Designing a minibinder against a PPOX class F420-dependent oxidoreductase

The target is a TIGR03667 family PPOX class F420-dependent oxidoreductase from unclassified Chloroflexota.

Target sequence: MIFNPEDEQGAHALRRLIDDRIAWLTTVTPSGQPQSTPIWFLWADGEILIYSDHRALRNRNIAANPRVSLHLDDDGEGGDIVVVQGEARIDPGQPPVPANAPYLAKYGQWIDAELGGPDKMAETYSVAIVIKPTRGTAFPG

Starting binder sequence: RFELRLDPSMSREERLQSIIDLFNAFVTGSISESELLSLARAFIAFYADGEDDIALAEADFDPLAAARIRRILSQ

Computed backbone of the complex, before any changes:
Amino acid sequence: MIFNPEDEQGAHALRRLIDDRIAWLTTVTPSGQPQSTPIWFLWADGEILIYSDHRALRNRNIAANPRVSLHLDDDGEGGDIVVVQGEARIDPGQPPVPANAPYLAKYGQWIDAELGGPDKMAETYSVAIVIKPTRGTAFPG
Amino acid sequence: RFELRLDPSMSREERLQSIIDLFNAFVTGSISESELLSLARAFIAFYADGEDDIALAEADFDPLAAARIRRILSQ
Repeated sequence: MIFNPEDEQGAHALRRLIDDRIAWLTTVTPSGQPQSTPIWFLWADGEILIYSDHRALRNRNIAANPRVSLHLDDDGEGGDIVVVQGEARIDPGQPPVPANAPYLAKYGQWIDAELGGPDKMAETYSVAIVIKPTRGTAFPG
Repeated sequence: RFELRLDPSMSREERLQSIIDLFNAFVTGSISESELLSLARAFIAFYADGEDDIALAEADFDPLAAARIRRILSQ
């Protein structure tokens, strides 16, 4: 457990992991170069699920080095900090986008409006990445 | 036991030798067909897509940003 739900800041961090649309995921190239890019994500059962474009550079980065960092947007002033460190894996056992009801509840509006629906999205976002968190850091705004 | 080493600093000759060694491991029975395919896919993914100077592109962003960028580029 990286954030304590009985602690006020821990509960706030967990709510943001549930509600926030965008996180920034840092992965490392085979030679050690960090790359940070925005992603959609689902916080579920203490882990983070990402559906990744099969062409994304993060996929090969994670395959070579599972160590990742994820952070949420700050409040524009350097506050309201949520950072999650963990180990990522590509997990073909995850359900695809159309079969993931919690993911569709979180992102369905944009999937339908902008991506042509869950089946169409799944054609591109076919690589499931699961992050097992190892450390969480949070500070109030 | 056969191990495939993936290293971006390997020369083309060293990469080619790795592929030769992989197929020889299969031919001599040291690895199964499924292991051969798995390792060959890893080799291809690492060296074809593993170059450090590949620029970030829309595929590396969140799905909404990617969709919006693709629409701009198609105009």

Every structure and effect described here is a computed prediction, with no experimental confirmation.

1. Do the binder substitutions A59R, F61Y and A67L leave the target bound more firmly than the starting design does? Prediction: no, less firmly. The changes fall in helix 3, the following loop and helix 4. Neither design can be placed reliably on the target, so contacts offer no explanation. The starting design remains the parent, the best design so far.

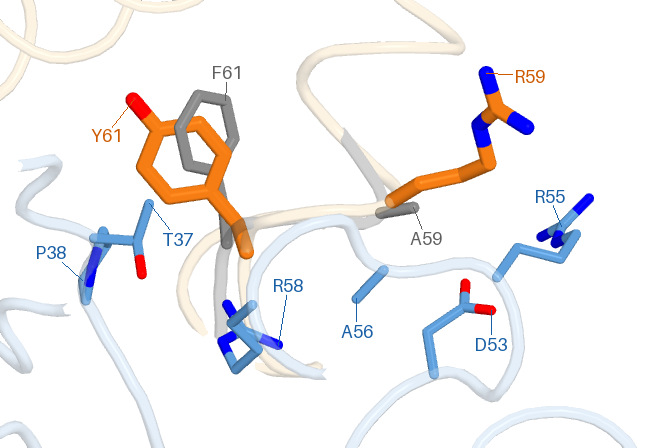
Binder A59R and F61Y are shown with target T37, P38, R55 and R58, with old side chains gray, new ones orange and target residues blue. In every panel, a dashed line is a polar contact in that particular model; only those that persist from model to model count as bonds in the text.

2. Do D52M, F61M and P63L weaken or strengthen binding? Prediction: they weaken it. An acid, an aromatic ring and a proline give way to flexible hydrophobic side chains, but the binding position stays uncertain and the cause is unknown. The parent stays.

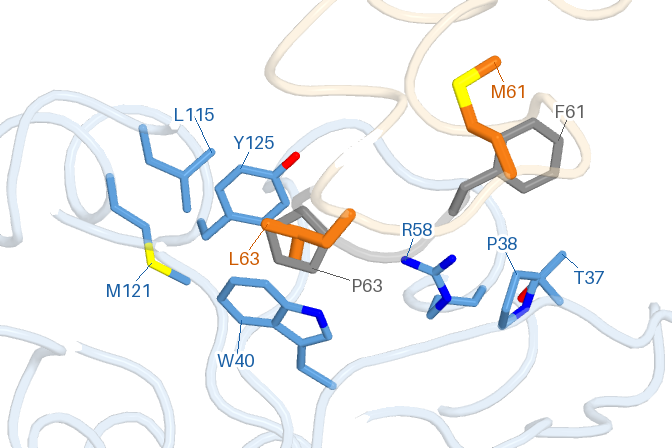
Binder P63L and F61M are shown with target P38, W40, L115 and Y125.

3. Do A59G, L64V and A67G disrupt association with the target? Prediction: yes, association is disrupted. Glycine and valine tend to destabilize helices, which may matter in helices 3 and 4, although there is no dependable interface to inspect. The mutant is dropped.

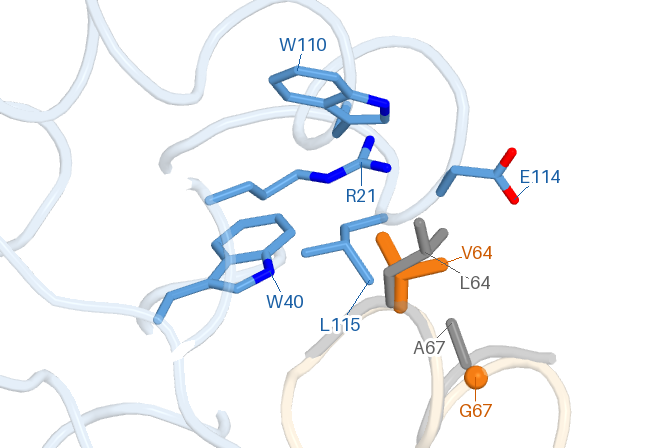
Binder L64V and A67G are shown with target W40, W110, E114 and L115.

4. Is a colleague right that the D49S, G50Q, L64Y mutant binds more poorly than the parent? Prediction: no, it binds far more strongly. A defined complex appears, with binder Y64 in helix 4 resting against target W40, W110 and E114. Binder S49 and Q50, where a loop enters helix 3, make no lasting contact but could act through the binder's shape or charge. No one substitution can take the credit. This mutant becomes the parent.

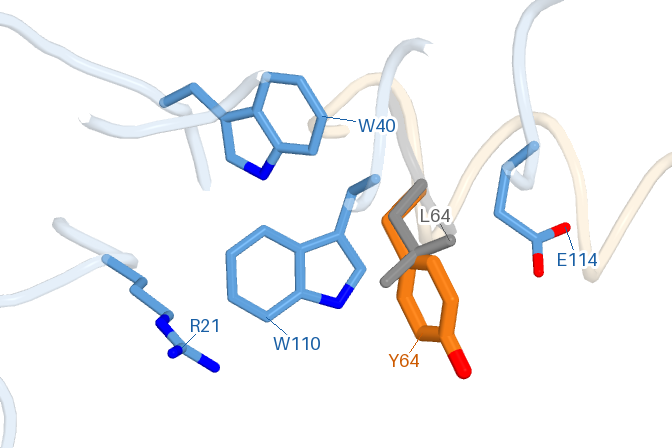
Binder L64Y is shown with target R21, W40, W110 and E114.

5. Would binding be better or worse after I19A, F26Y and A55E? Prediction: much worse. The complex is no longer well defined. In the parent, binder A55 only grazes target R55, and I19 and F26 in helix 1 have no persistent target contact. Changing those two hydrophobic residues may disturb the binder's own core. The parent is kept.

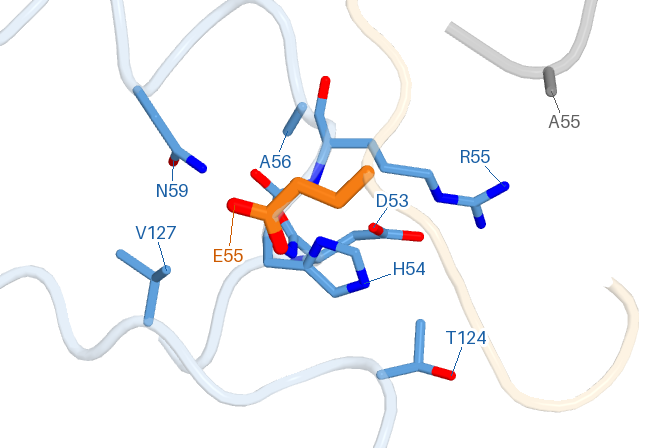
Binder A55E, laid onto the parent's pose, is shown with target D53, H54, R55 and A56.

6. I'm curious: do V27H, F61W and Y64N give a firmer hold on the target? Prediction: no, a far looser one. In the parent, binder V27 brushes target W24 and P38, F61 lies against T37 and P38, and Y64 meets the two tryptophans. A larger ring at 61 or a short polar group at 64 may fit poorly, but the mutant's placement is too uncertain to tell. It is discarded.

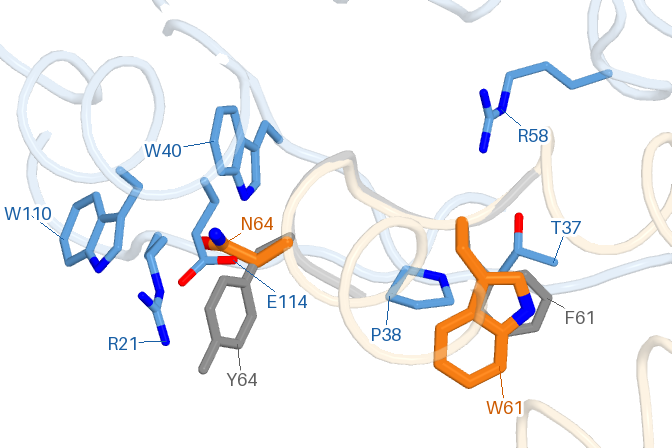
Binder Y64N and F61W are shown with target T37, P38, W40 and W110.

7. Do E13A, L16S and Y64K strengthen or weaken binding? Prediction: they weaken it. Binder K64 keeps the tyrosine's three neighbors. In helix 1, however, A13 cannot make the glutamate's hydrogen bonds to target T29 and S31, and S16 loses a light touch on target L57. Those losses plausibly contribute, and the parent stands.

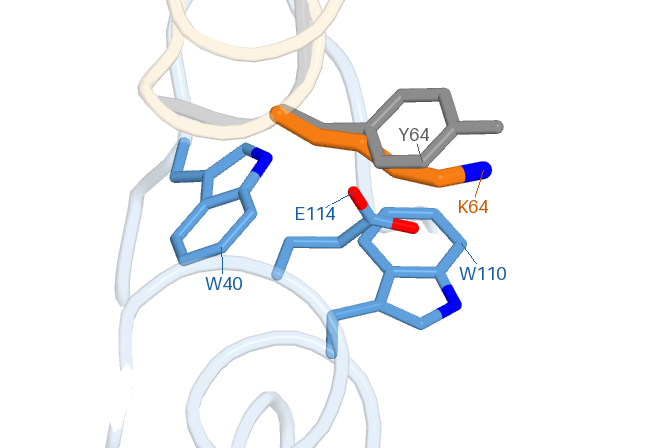
Binder Y64K is shown with target W40, W110 and E114.

8. Do A48P, Q50G and Y64L disrupt association? Prediction: no, they promote it. Binder L64 meets target W110 and E114 without the tyrosine's contact with W40, and binder I20 gains contact with target Q35. Positions 48 and 50 stay off the interface, though proline may stiffen the loop. Since 50 and 64 have reverted to their starting residues, the earlier gain evidently does not depend on keeping Q50 or Y64. This is the new parent.

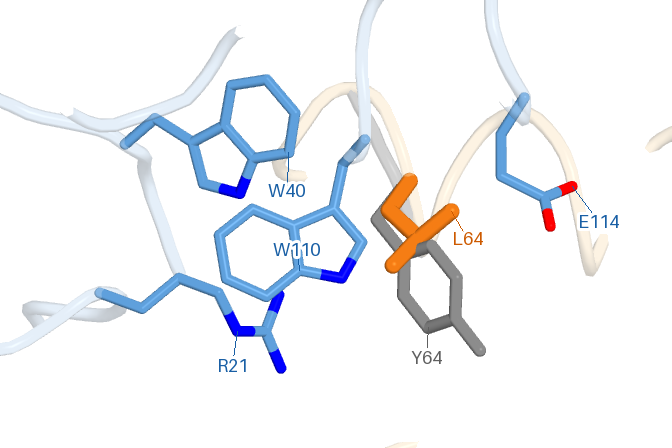
Binder Y64L is shown with target R21, W40, W110 and E114.

9. Is it true that the A59Y, D60W, F61Q mutant binds more poorly? Prediction: yes, much more poorly. Binder Y59 adds a hydrogen bond to target R55, but W60 lacks the aspartate's side-chain hydrogen bonds to the backbone of target L57 and R58. Binder Q61 only skims target T37 and P38, where phenylalanine sits snugly. Added bulk seems a poor trade for these specific contacts, and nothing is carried forward.

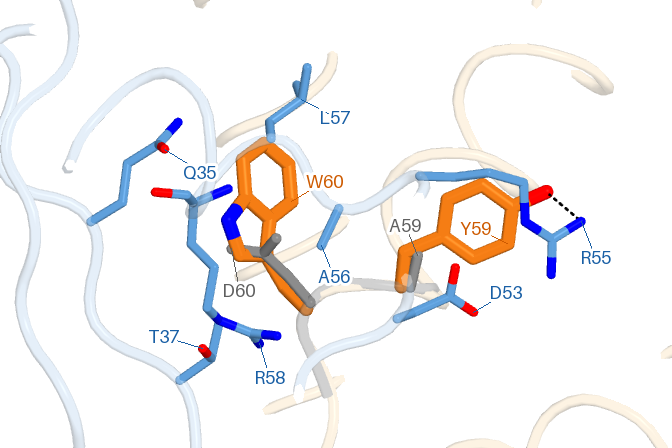
Binder D60W and A59Y are shown with target T37, R55, L57 and R58.

10. Would the binder do better or worse with L16E, A59G and P63A? Prediction: worse. Binder E16 gains a salt bridge to target R60. But G59, despite a backbone hydrogen bond to target R58, gives up alanine's packing against D53, R55 and A56, and binder A63 no longer reaches target M121. The lost packing may outweigh the new polar contacts. The parent stays.

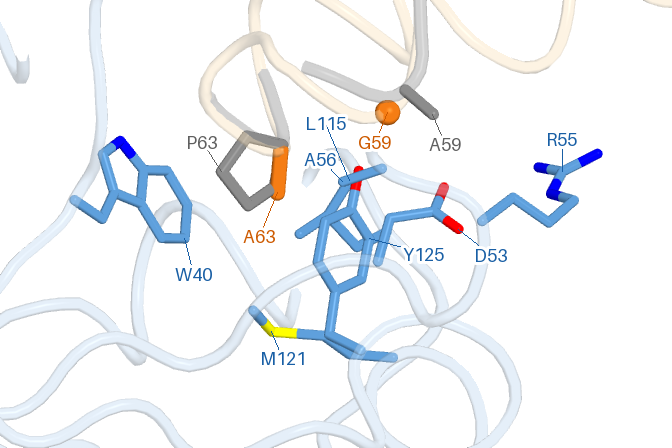
Binder P63A and A59G are shown with target W40, R55, A56 and M121.

11. Do L16Q, A55E and A67L leave the target more firmly bound? Prediction: no, about as firmly. Binder Q16 stays against target L57 and hydrogen-bonds to R60, E55 still only grazes target R55, and L67 reaches target E114. Meanwhile binder D62 loses its hydrogen bond to target W40, and binder P63 leaves target M121. Gains and losses may cancel, and the parent is retained.

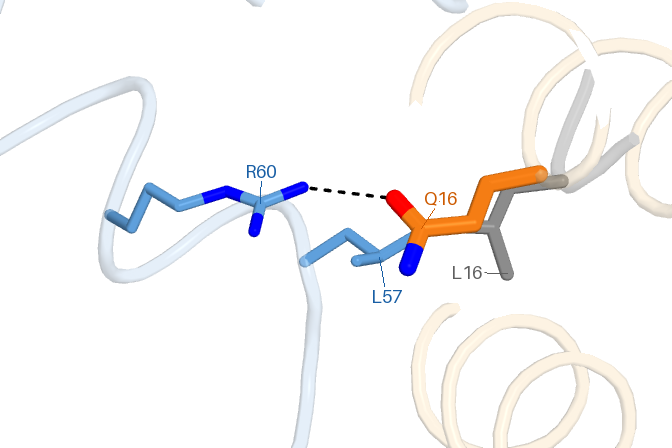
Binder L16Q is shown with target L57 and R60.

12. Do E13T, L16F and A59M weaken or strengthen binding? Prediction: they weaken it greatly. Binder F16 extends to target Q35, while M59 finds no partners beyond alanine's. The shorter T13 loses the hydrogen bonds to target T29 and S31, and binder Q17 loses its bond to target Q35. Helix 1 seems to need these polar anchors. The mutant is set aside.

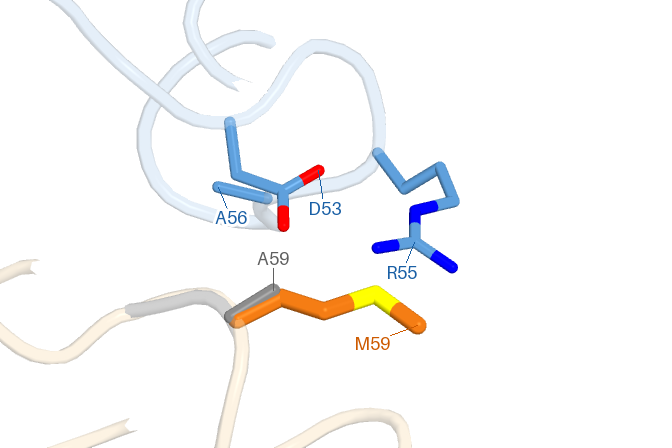
Binder A59M is shown with target D53, R55 and A56.

13. Do L16F, Q17M and N24Q disrupt association? Prediction: yes, they do. Binder F16 touches target Q35 and T37 as well as L57, but M17 cannot hydrogen-bond to Q35 as glutamine does. Binder Q24, one carbon longer than asparagine, stays on target W24 yet loses the bond to the S36 backbone. Polar groups of the right reach appear to matter here. The parent is unchanged.

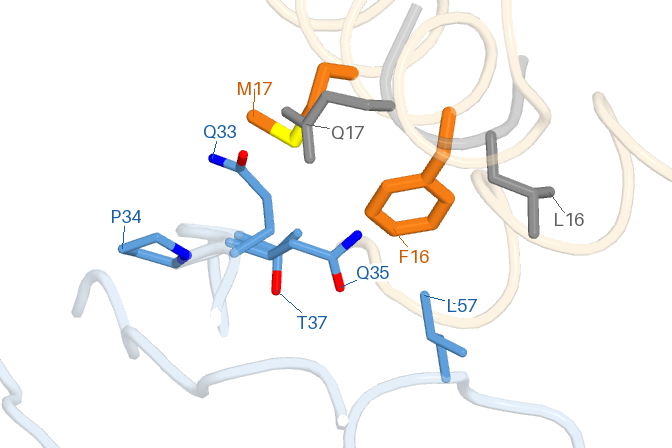
Binder L16F and Q17M are shown with target Q35, T37 and L57.

14. Does the L16Q, F46R, A67L mutant bind more poorly, as a colleague suspects? Prediction: no, binding is comparable. Position 46 in helix 2 stays clear of the target. Binder Q16 again lies on target L57, now without a bond to R60, and L67 meets target E114, with the same losses as in mutant 11. The pair L16Q and A67L seems tolerated, but the parent is kept.

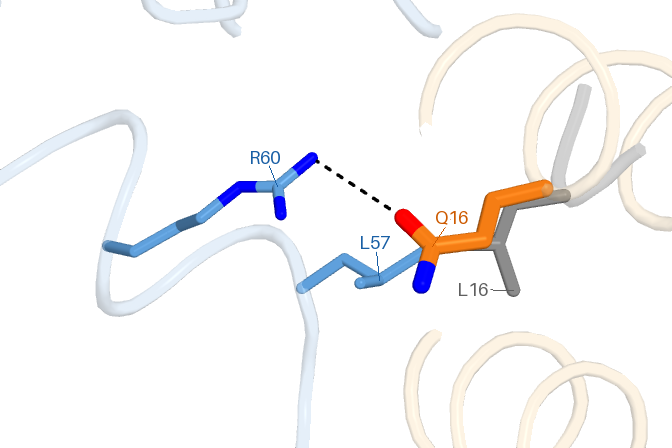
Binder L16Q is shown with target L57 and R60.

15. Is binding better or worse after L16Y, A57S and D60N? Prediction: worse. Binder Y16 keeps its contact with target L57, while S57 loses a faint one. Binder N60 still hydrogen-bonds to the backbone of target L57, but no longer to that of R58. A carboxylate accepts hydrogen bonds through two oxygens, which may suit this backbone better than an amide does. The parent remains.

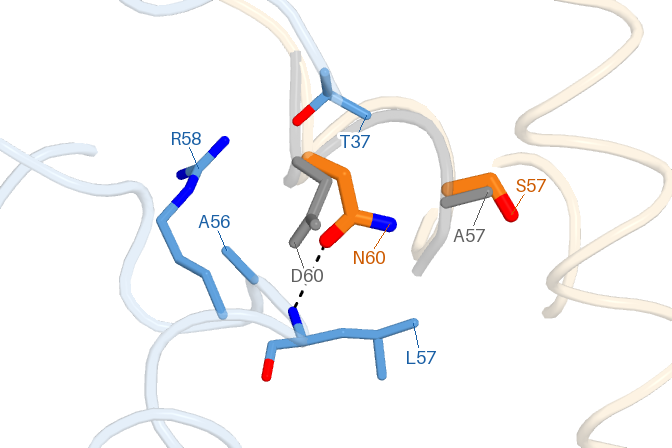
Binder D60N and A57S are shown with target T37, A56, L57 and R58.

16. I wonder whether E13H, D60S and A66R tighten the hold on the target. Do they? Prediction: no, they loosen it. Binder R66 in helix 4 gains a salt bridge to target D53 and a hydrogen bond to Y125. However, binder H13 loses target T29 and S31, and S60 loses the bond to the target R58 backbone. Any benefit from arginine may be masked by those losses. The mutant is not kept.

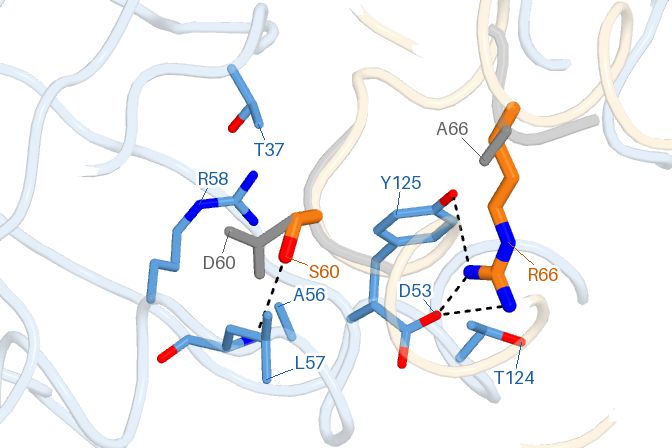
Binder D60S and A66R are shown with target D53, L57, R58 and Y125.

17. Do E13H, A59Q and R70Q strengthen or weaken binding? Prediction: they weaken it greatly. R70Q removes a positive charge near target R55, which ought to ease repulsion. Yet binder H13 again forfeits its anchor, Q59 adds no partners, and binder D60 no longer packs against target R58. A larger residue at 59 may displace its neighbor. The parent stays.

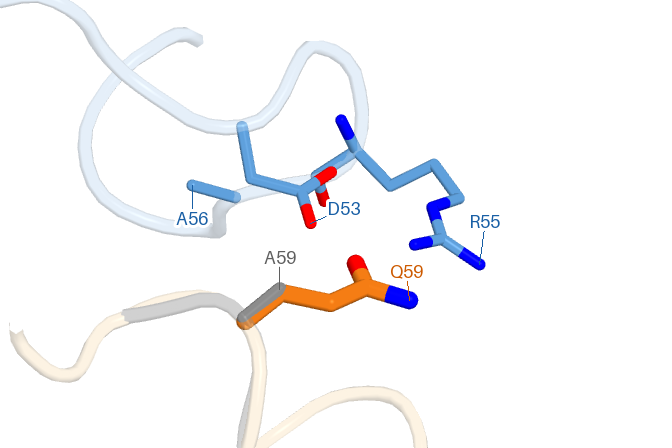
Binder A59Q is shown with target D53, R55 and A56.

The best design is mutant 8, predicted to bind far better than the start. It differs only by A48P and D49S, neither of which contacts the target, suggesting an indirect effect through the loop before helix 3.

Final binder sequence: RFELRLDPSMSREERLQSIIDLFNAFVTGSISESELLSLARAFIAFYPSGEDDIALAEADFDPLAAARIRRILSQ

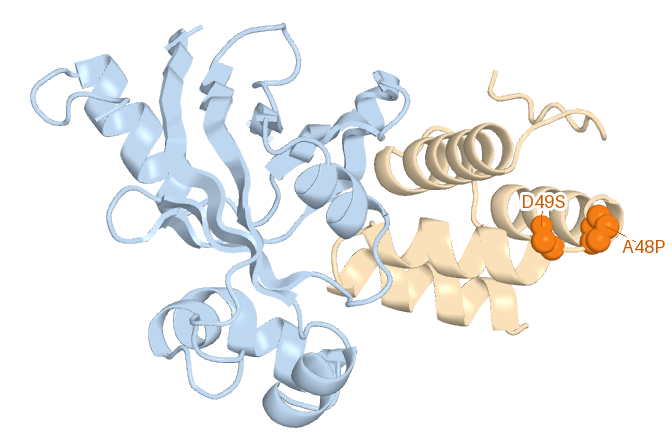
The final complex is shown with the target pale blue, the binder pale orange and side chains that differ from the start as orange spheres.

What does this target want from a binder? Because substitutions come in groups, each preference is an inference. On helix 1, the predictions favor well-placed hydrogen-bonding side chains: E13 for target T29 and S31, Q17 for Q35, and N24 for the S36 backbone. Binder L16, I20 and T28 add packing, and position 16 tolerates glutamine.

From the end of helix 3 into helix 4, they favor a small alanine at 59, aspartate at 60 for the backbone of target L57 and R58, and phenylalanine at 61 against target T37 and P38. Binder D62, never varied, hydrogen-bonds to target P38 and W40. Binder P63 sits among target W40, L115, M121 and Y125, and leucine at 64 suffices against target W110 and E114.

The predictions favor keeping P48 and S49 and leaving I19 and F26 alone. They argue against replacing E13 or D60, putting glycine or a larger residue at 59, and trading established hydrogen bonds for hydrophobic bulk.